The target is a DUF2442 domain-containing protein from a Gammaproteobacteria bacterium. Its binding site combines a loop bearing two phenylalanines with nearby helices, strands and loops rich in charged residues.

Target sequence: MDETLIWRQCTDASERPMWCLLERIETSSITCTQGVYVIWHGGDEPETVRVGQAFFQPLAETLEALRGDEEVLAFRANGLFVTWAEVADAHKLDGVERYLGDRLEPLLGRRLAADPIEVNLPWGDE

Starting binder, a nanobody: QVQLVESGGGLVQVGGSLRLSCVVSGSFHSVESIGWYRQAPGKRREMVADISGAGTADYAGSVKGRFTISRDNAKKTSYLQMNNVKPEDTGVYYCRLETSRSYWGQGTQVTVSS

Predicted starting complex, target first:
Amino acid sequence: MDETLIWRQCTDASERPMWCLLERIETSSITCTQGVYVIWHGGDEPETVRVGQAFFQPLAETLEALRGDEEVLAFRANGLFVTWAEVADAHKLDGVERYLGDRLEPLLGRRLAADPIEVNLPWGDE
Amino acid sequence: QVQLVESGGGLVQVGGSLRLSCVVSGSFHSVESIGWYRQAPGKRREMVADISGAGTADYAGSVKGRFTISRDNAKKTSYLQMNNVKPEDTGVYYCRLETSRSYWGQGTQVTVSS
Repeated sequence: MDETLIWRQCTDASERPMWCLLERIETSSITCTQGVYVIWHGGDEPETVRVGQAFFQPLAETLEALRGDEEVLAFRANGLFVTWAEVADAHKLDGVERYLGDRLEPLLGRRLAADPIEVNLPWGDE
Repeated sequence: QVQLVESGGGLVQVGGSLRLSCVVSGSFHSVESIGWYRQAPGKRREMVADISGAGTADYAGSVKGRFTISRDNAKKTSYLQMNNVKPEDTGVYYCRLETSRSYWGQGTQVTVSS
């Protein structure tokens, strides 16, 4: 484990932790500026739709753009969920994204050529 | 729609300095790099400097040690600091944002005079 990330969650009406819906996150309240994200759908066999990083713009704006991305929205029928985590050291962004891509096998995007940096997964180490 | 606007070009004397800026606007994600290219009259567009998510800057050999690329992520802006400019640095300088596709600015002219 090269880094330990804090994967952000939302709360339900009873204030219990739940994974955020991409369409309903309040991006203006996201304070971390650089980090990584994971998007997945909630179909019969849930799959990771996309992983990525916030580089060259704040994380909030990256997530806002993803909410309108037609390739991502193609998976919305069963719900689109999102989590994100701050990565304070920008030099680690590519490695963390690479590791997440290797482990989660997202349906969209491509694998970076960076050396992977091991992190905890949003759902824990299964 | 993504737009890139370069600024800061102009006339500069040999040995002088100039700072270029590129402001990116619009809705985008999955940025792989932000960089600067240039094109002199009668020549092909060539890479000058590029910076990726790893934060590593890469430079053309002809500008290494004289030019510095930097960025301000909050402002979605890249800078190219050009020091000790030479006549061969004359050209139109373009900003490039690389995502799943390439986005280019319209360019800013830099002219180095003796």

Residues are numbered sequentially along each chain, rather than by an antibody scheme. All structures and outcomes here are computed, and none has been confirmed by experiment. Each step makes swaps in the parent, the best binder so far, and only an improvement replaces it.

## Step 1: Positions 31, 52 and 97

Problem: Is any binding benefit predicted from V31->I/S52->L/L97->F?

Solution: None; the set is a large liability. In the parent, V31 rests against target F55, L97 against target F56, and S52 grazes target F55 and D94. The variant cannot be placed reliably. Three larger side chains may crowd the aromatic loop.

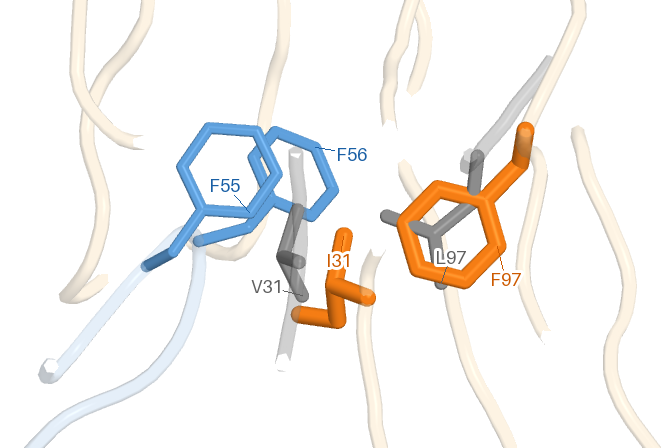
V31->I and L97->F beside target F55 and F56, with old side chains gray, new ones orange and target residues blue. In every panel, a dashed line is a polar contact in that particular model; the text follows the consensus of the predictions, so the two can differ.

## Step 2: Positions 52, 54 and 55

Problem: Would S52->P/A54->R/G55->L leave binding unaffected?

Solution: No, predicted binding drops. Binder L55 gains packing against target F55, A90 and H91, and R54 keeps the backbone hydrogen bond to target D94, while P52 only brushes target F55. However, framework N73 loses its hydrogen bond to target F56, and framework S78 its packing there. These losses may outweigh the gain in CDR2.

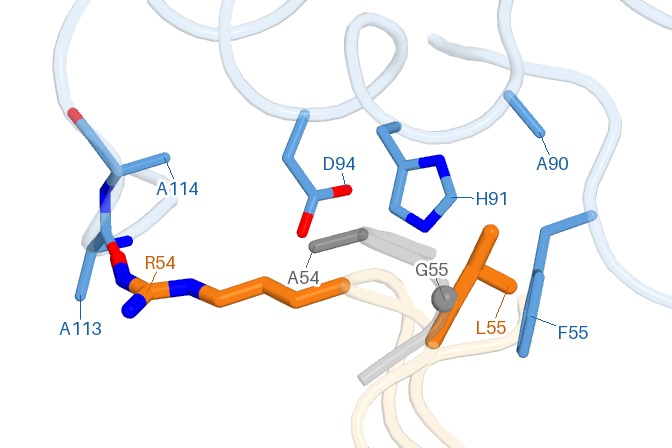
A54->R and G55->L near target F55, A90, H91 and D94.

## Step 3: Positions 28, 29 and 33

Problem: Does F28->H/H29->W/S33->E help or harm binding?

Solution: It harms predicted binding greatly. The parent's F28 lies against target F56 and Q57, its H29 meets target A65 and L66 and hydrogen-bonds to D69, and its S33 skims target F55. No dependable complex emerges, so the damage cannot be traced to one swap.

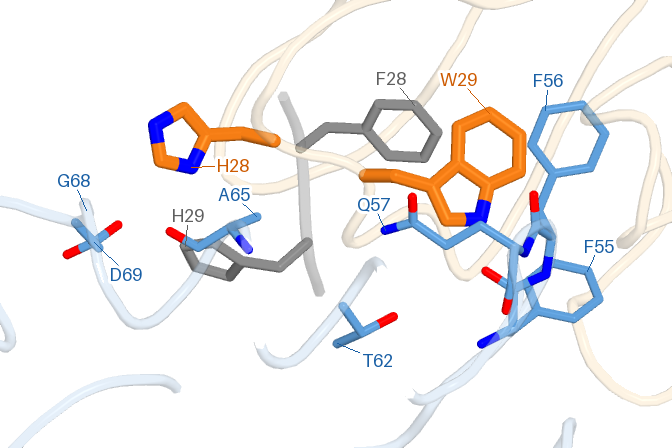
F28->H and H29->W, overlaid on the parent's pose, near target F56, Q57, A65 and D69.

## Step 4: Positions 30, 32 and 54

Problem: Is S30->A/E32->S/A54->Y deleterious to binding?

Solution: Yes, severely so in the prediction. The parent's S30 hydrogen-bonds to target R50, E32 pairs with target R110, and the A54 backbone bonds to target D94. The variant's placement is uncertain, but alanine lacks serine's hydroxyl, and tyrosine may be too large at 54.

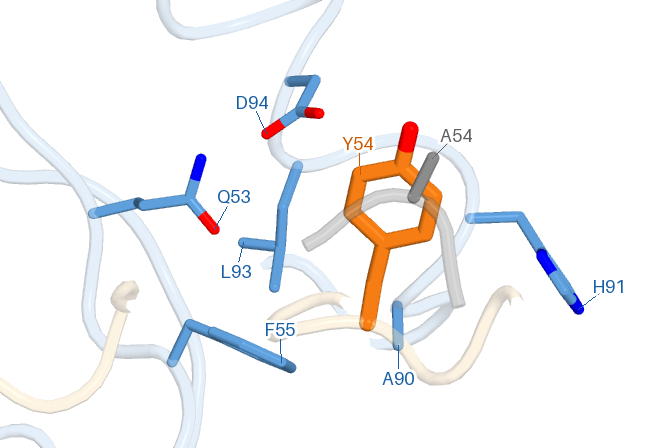
A54->Y, overlaid on the parent's pose, near target A90, H91, L93 and D94.

## Step 5: Positions 30 and 31

Problem: In what direction, if any, would S30->M/V31->Y move binding?

Solution: Sharply downward, by prediction. Methionine cannot reproduce serine's hydrogen bond to target R50, and tyrosine may not fit where valine meets target F55. Both explanations are inferences, since the variant has no trustworthy pose.

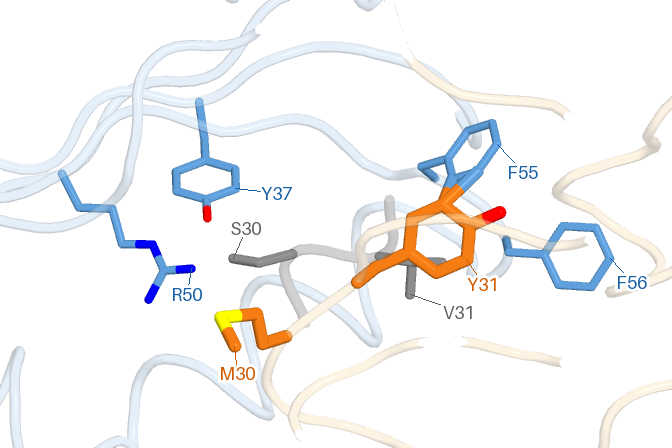
S30->M and V31->Y near target Y37, R50, F55 and F56.

## Step 6: Position 32

Problem: Say whether E32->R hurts or helps binding.

Solution: It helps predicted binding and is carried forward. Binder E32 forms a salt bridge with target R110, whereas R32 pairs with target E97 and lies against target L112. This patch offers partners of either charge, and arginine's longer chain probably wins by adding packing.

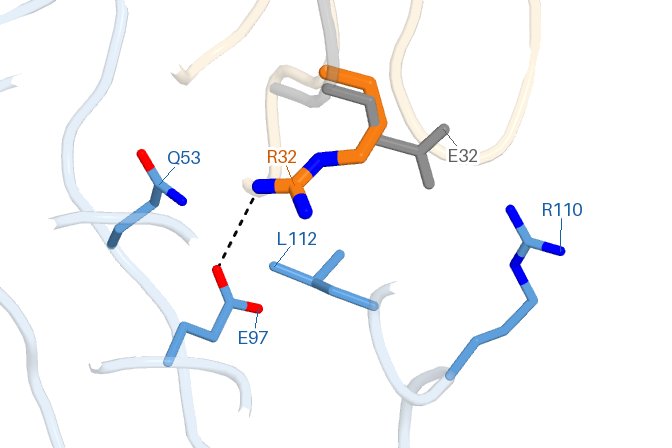
E32->R among target Q53, E97, R110 and L112.

## Step 7: Positions 53 and 97

Problem: Does G53->H/L97->N bring any binding benefit?

Solution: None; it is a major predicted liability. Binder G53 sits lightly against target Q53, F55, A90 and D94, perhaps leaving no room for a ring. Asparagine also replaces a hydrophobic partner of target F56. Without a reliable pose, neither cause is established.

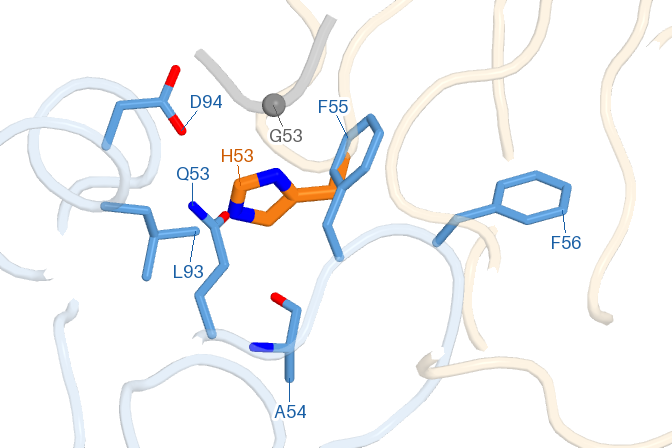
G53->H, overlaid on the parent's pose, near target Q53, F55, L93 and D94.

## Step 8: Position 28

Problem: Is it true that F28->I would leave binding unaffected?

Solution: No, predicted binding falls steeply. Binder F28 packs against target F56 and Q57, and its backbone hydrogen-bonds to that glutamine. This swap alone leaves the docking uncertain. Isoleucine is hydrophobic too, so the flat aromatic shape probably matters.

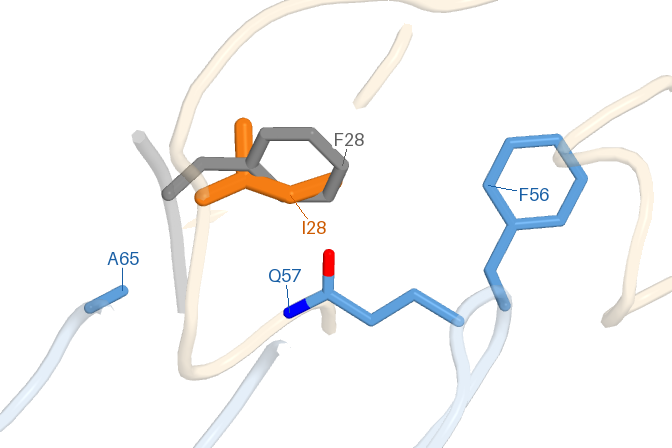
F28->I beside target F56, Q57 and A65.

## Step 9: Positions 30 and 32

Problem: Put plainly, does S30->E/R32->N help or harm binding?

Solution: It does great harm to modelled binding. Binder E30 turns the hydrogen bond with target R50 into a salt bridge, but N32 gives up arginine's contacts with target E97 and L112 and finds no steady replacement. That loss may dominate, though E30 could carry its own cost.

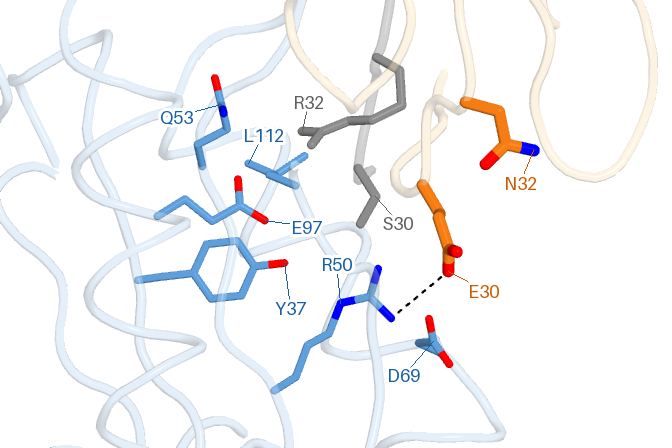
S30->E and R32->N near target R50, E97 and L112.

## Step 10: Positions 33 and 54

Problem: Is S33->N/A54->S deleterious to binding?

Solution: No, it is predicted to be advantageous, and both swaps are kept. In this parent, A54 only grazes the target. S54 hydrogen-bonds to the backbones of target A90, H91, L93 and D94, and to the D94 side chain. Binder S52 also gains a bond to target D94, and binder V31 reaches target F56, while binder I51 loses its packing against target F55. Position 33 stays marginal, so the small hydroxyl at 54 is the likelier contributor, although it is not tested alone.

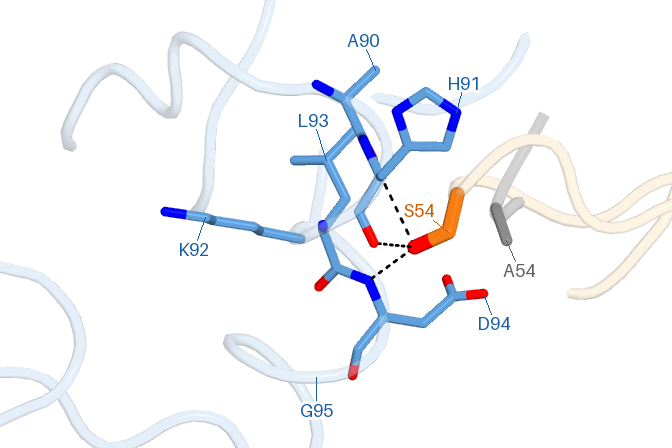
A54->S beside target A90, H91, L93 and D94.

## Step 11: Positions 34, 52 and 100

Problem: Which way, if any, would I34->V/S52->T/S100->D move binding?

Solution: Upward in the prediction, so all three join the parent. Binder V34 contacts target F55 as well as F56, and T52 preserves the hydrogen bond to target D94. Where S100 has no steady partner, D100 forms a salt bridge with target R50, despite the like charge of target E71 nearby. Binder R32 also gains a bond to the backbone of target R111. The swaps' shares cannot be separated here.

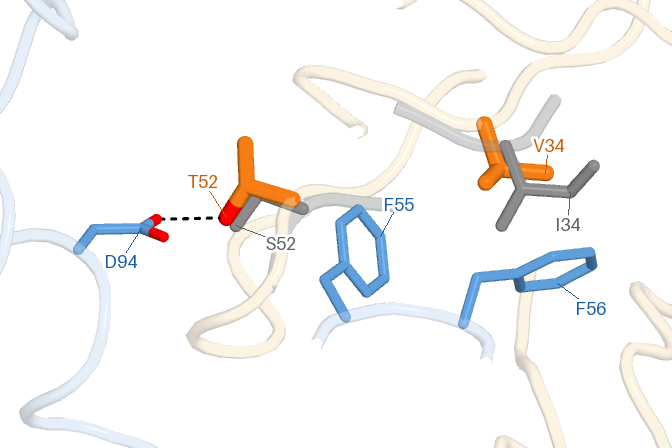
I34->V and S52->T near target F55, F56 and D94.

## Step 12: Positions 30, 33 and 100

Problem: Is there any binding benefit from S30->G/N33->S/D100->S?

Solution: None; it is a predicted liability. Target R50 loses both its hydrogen bond from binder S30 and its salt bridge from binder D100, which plausibly explains the decline. Either residue at binder position 33 merely skims target F55.

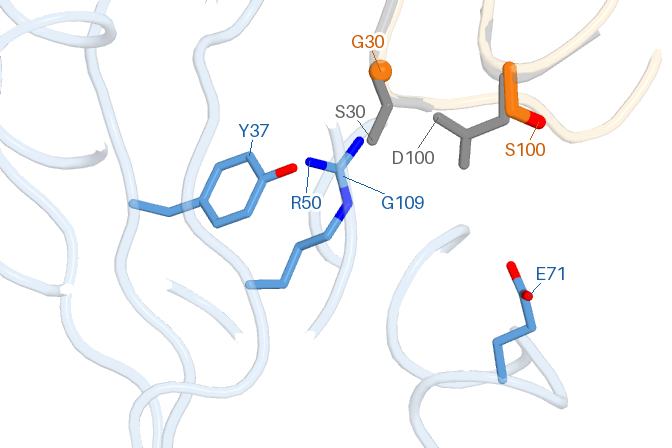
S30->G and D100->S near target Y37, R50, E71 and G109.

## Step 13: Positions 29, 32 and 54

Problem: Would binding be unaffected by H29->Y/R32->E/S54->A?

Solution: No, it is expected to drop sharply. The parent's R32 now bonds to the backbones of target R110 and R111 and packs against target R110 and L112. The swaps replace that arginine, the histidine bonded to target D69 and the hydroxyl at 54. No reliable structure shows which loss matters most.

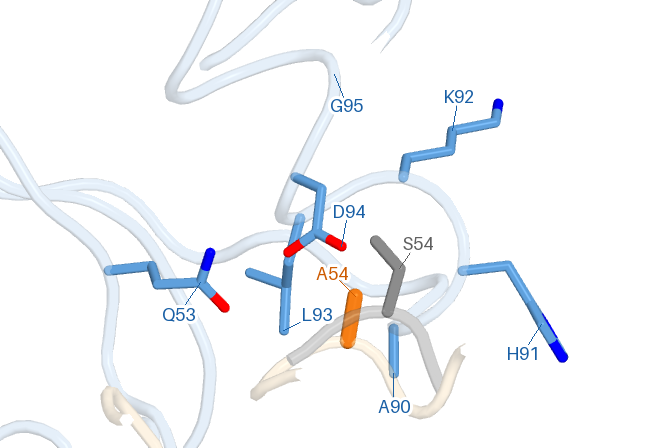
S54->A, overlaid on the parent's pose, near target A90, H91, L93 and D94.

## Step 14: Positions 54 and 99

Problem: Does S54->Y/T99->Q help or harm binding?

Solution: It harms computed binding badly. Of serine's contacts, binder Y54 retains only the bond from its own backbone to target D94, and Q99 loses threonine's faint touch on target R110. Binder R32 shifts from target R110 and R111 back to target E97. The dismantled network at 54 is the likeliest cause.

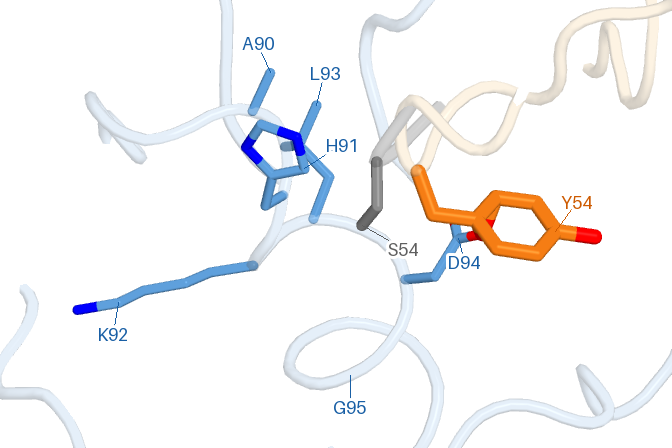
S54->Y beside target A90, H91, L93 and D94.

## Step 15: Positions 34 and 53

Problem: Is V34->Y/G53->A deleterious to binding?

Solution: Yes, the predicted loss is large. Binder V34 sits against target F55 and F56, with binder G53 close to target F55 and D94. Added bulk at either position may disturb the fit, but the complex is too uncertain to tell.

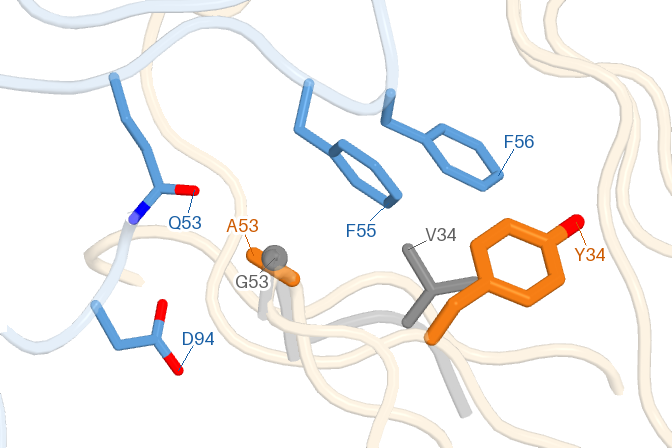
V34->Y and G53->A near target Q53, F55, F56 and D94.

## Step 16: Positions 29, 52 and 53

Problem: Say whether H29->W/T52->K/G53->Y hurts or helps binding.

Solution: It hurts predicted binding severely. The parent's H29 and T52 hydrogen-bond to target D69 and D94 respectively, and its G53 lies close to the target surface. All three replacements are larger, suggesting crowding, though no credible pose confirms it.

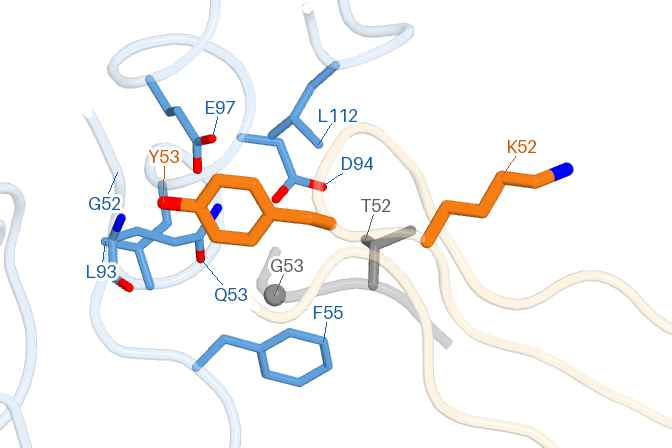
T52->K and G53->Y, overlaid on the parent's pose, near target Q53, F55, D94 and E97.

## What the target favors

The best design comes from step 11 and carries E32->R/S33->N/I34->V/S52->T/A54->S/S100->D. Its predicted binding is far better than the starting binder's, and its interface is modelled with confidence.

Final sequence: QVQLVESGGGLVQVGGSLRLSCVVSGSFHSVRNVGWYRQAPGKRREMVADITGSGTADYAGSVKGRFTISRDNAKKTSYLQMNNVKPEDTGVYYCRLETDRSYWGQGTQVTVSS

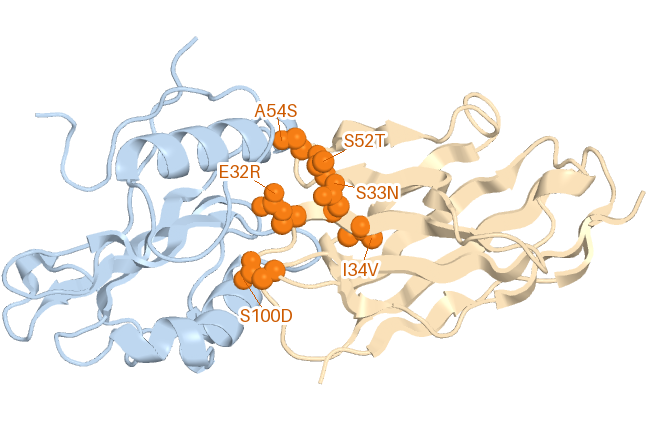
The final complex, with the target pale blue, the binder pale orange and the changed side chains as orange spheres.

The predictions favor a close fit around target F55 and F56, supplied by binder F28, V31, V34 and L97 with framework V24, R71, N73 and S78. They prefer phenylalanine at 28 and modest aliphatic side chains at 31, 34 and 97.

Around that core, they favor small hydroxyl residues at binder positions 52 and 54 facing target D94, with glycine between them. Arginine suits binder position 32 near target L112, while binder S30 and D100 share target R50. Binder H29, K76 and E98 complete the rim, pairing with target D69, E61 and R110 respectively.

The predictions argue against isoleucine at 28, extra bulk at 29, 31, 34 or 52 through 54, and stripping target R50 of its partners. Only the preferences at 28 and 32 rest on single swaps; the others are inferred from combined swaps and modelled contacts.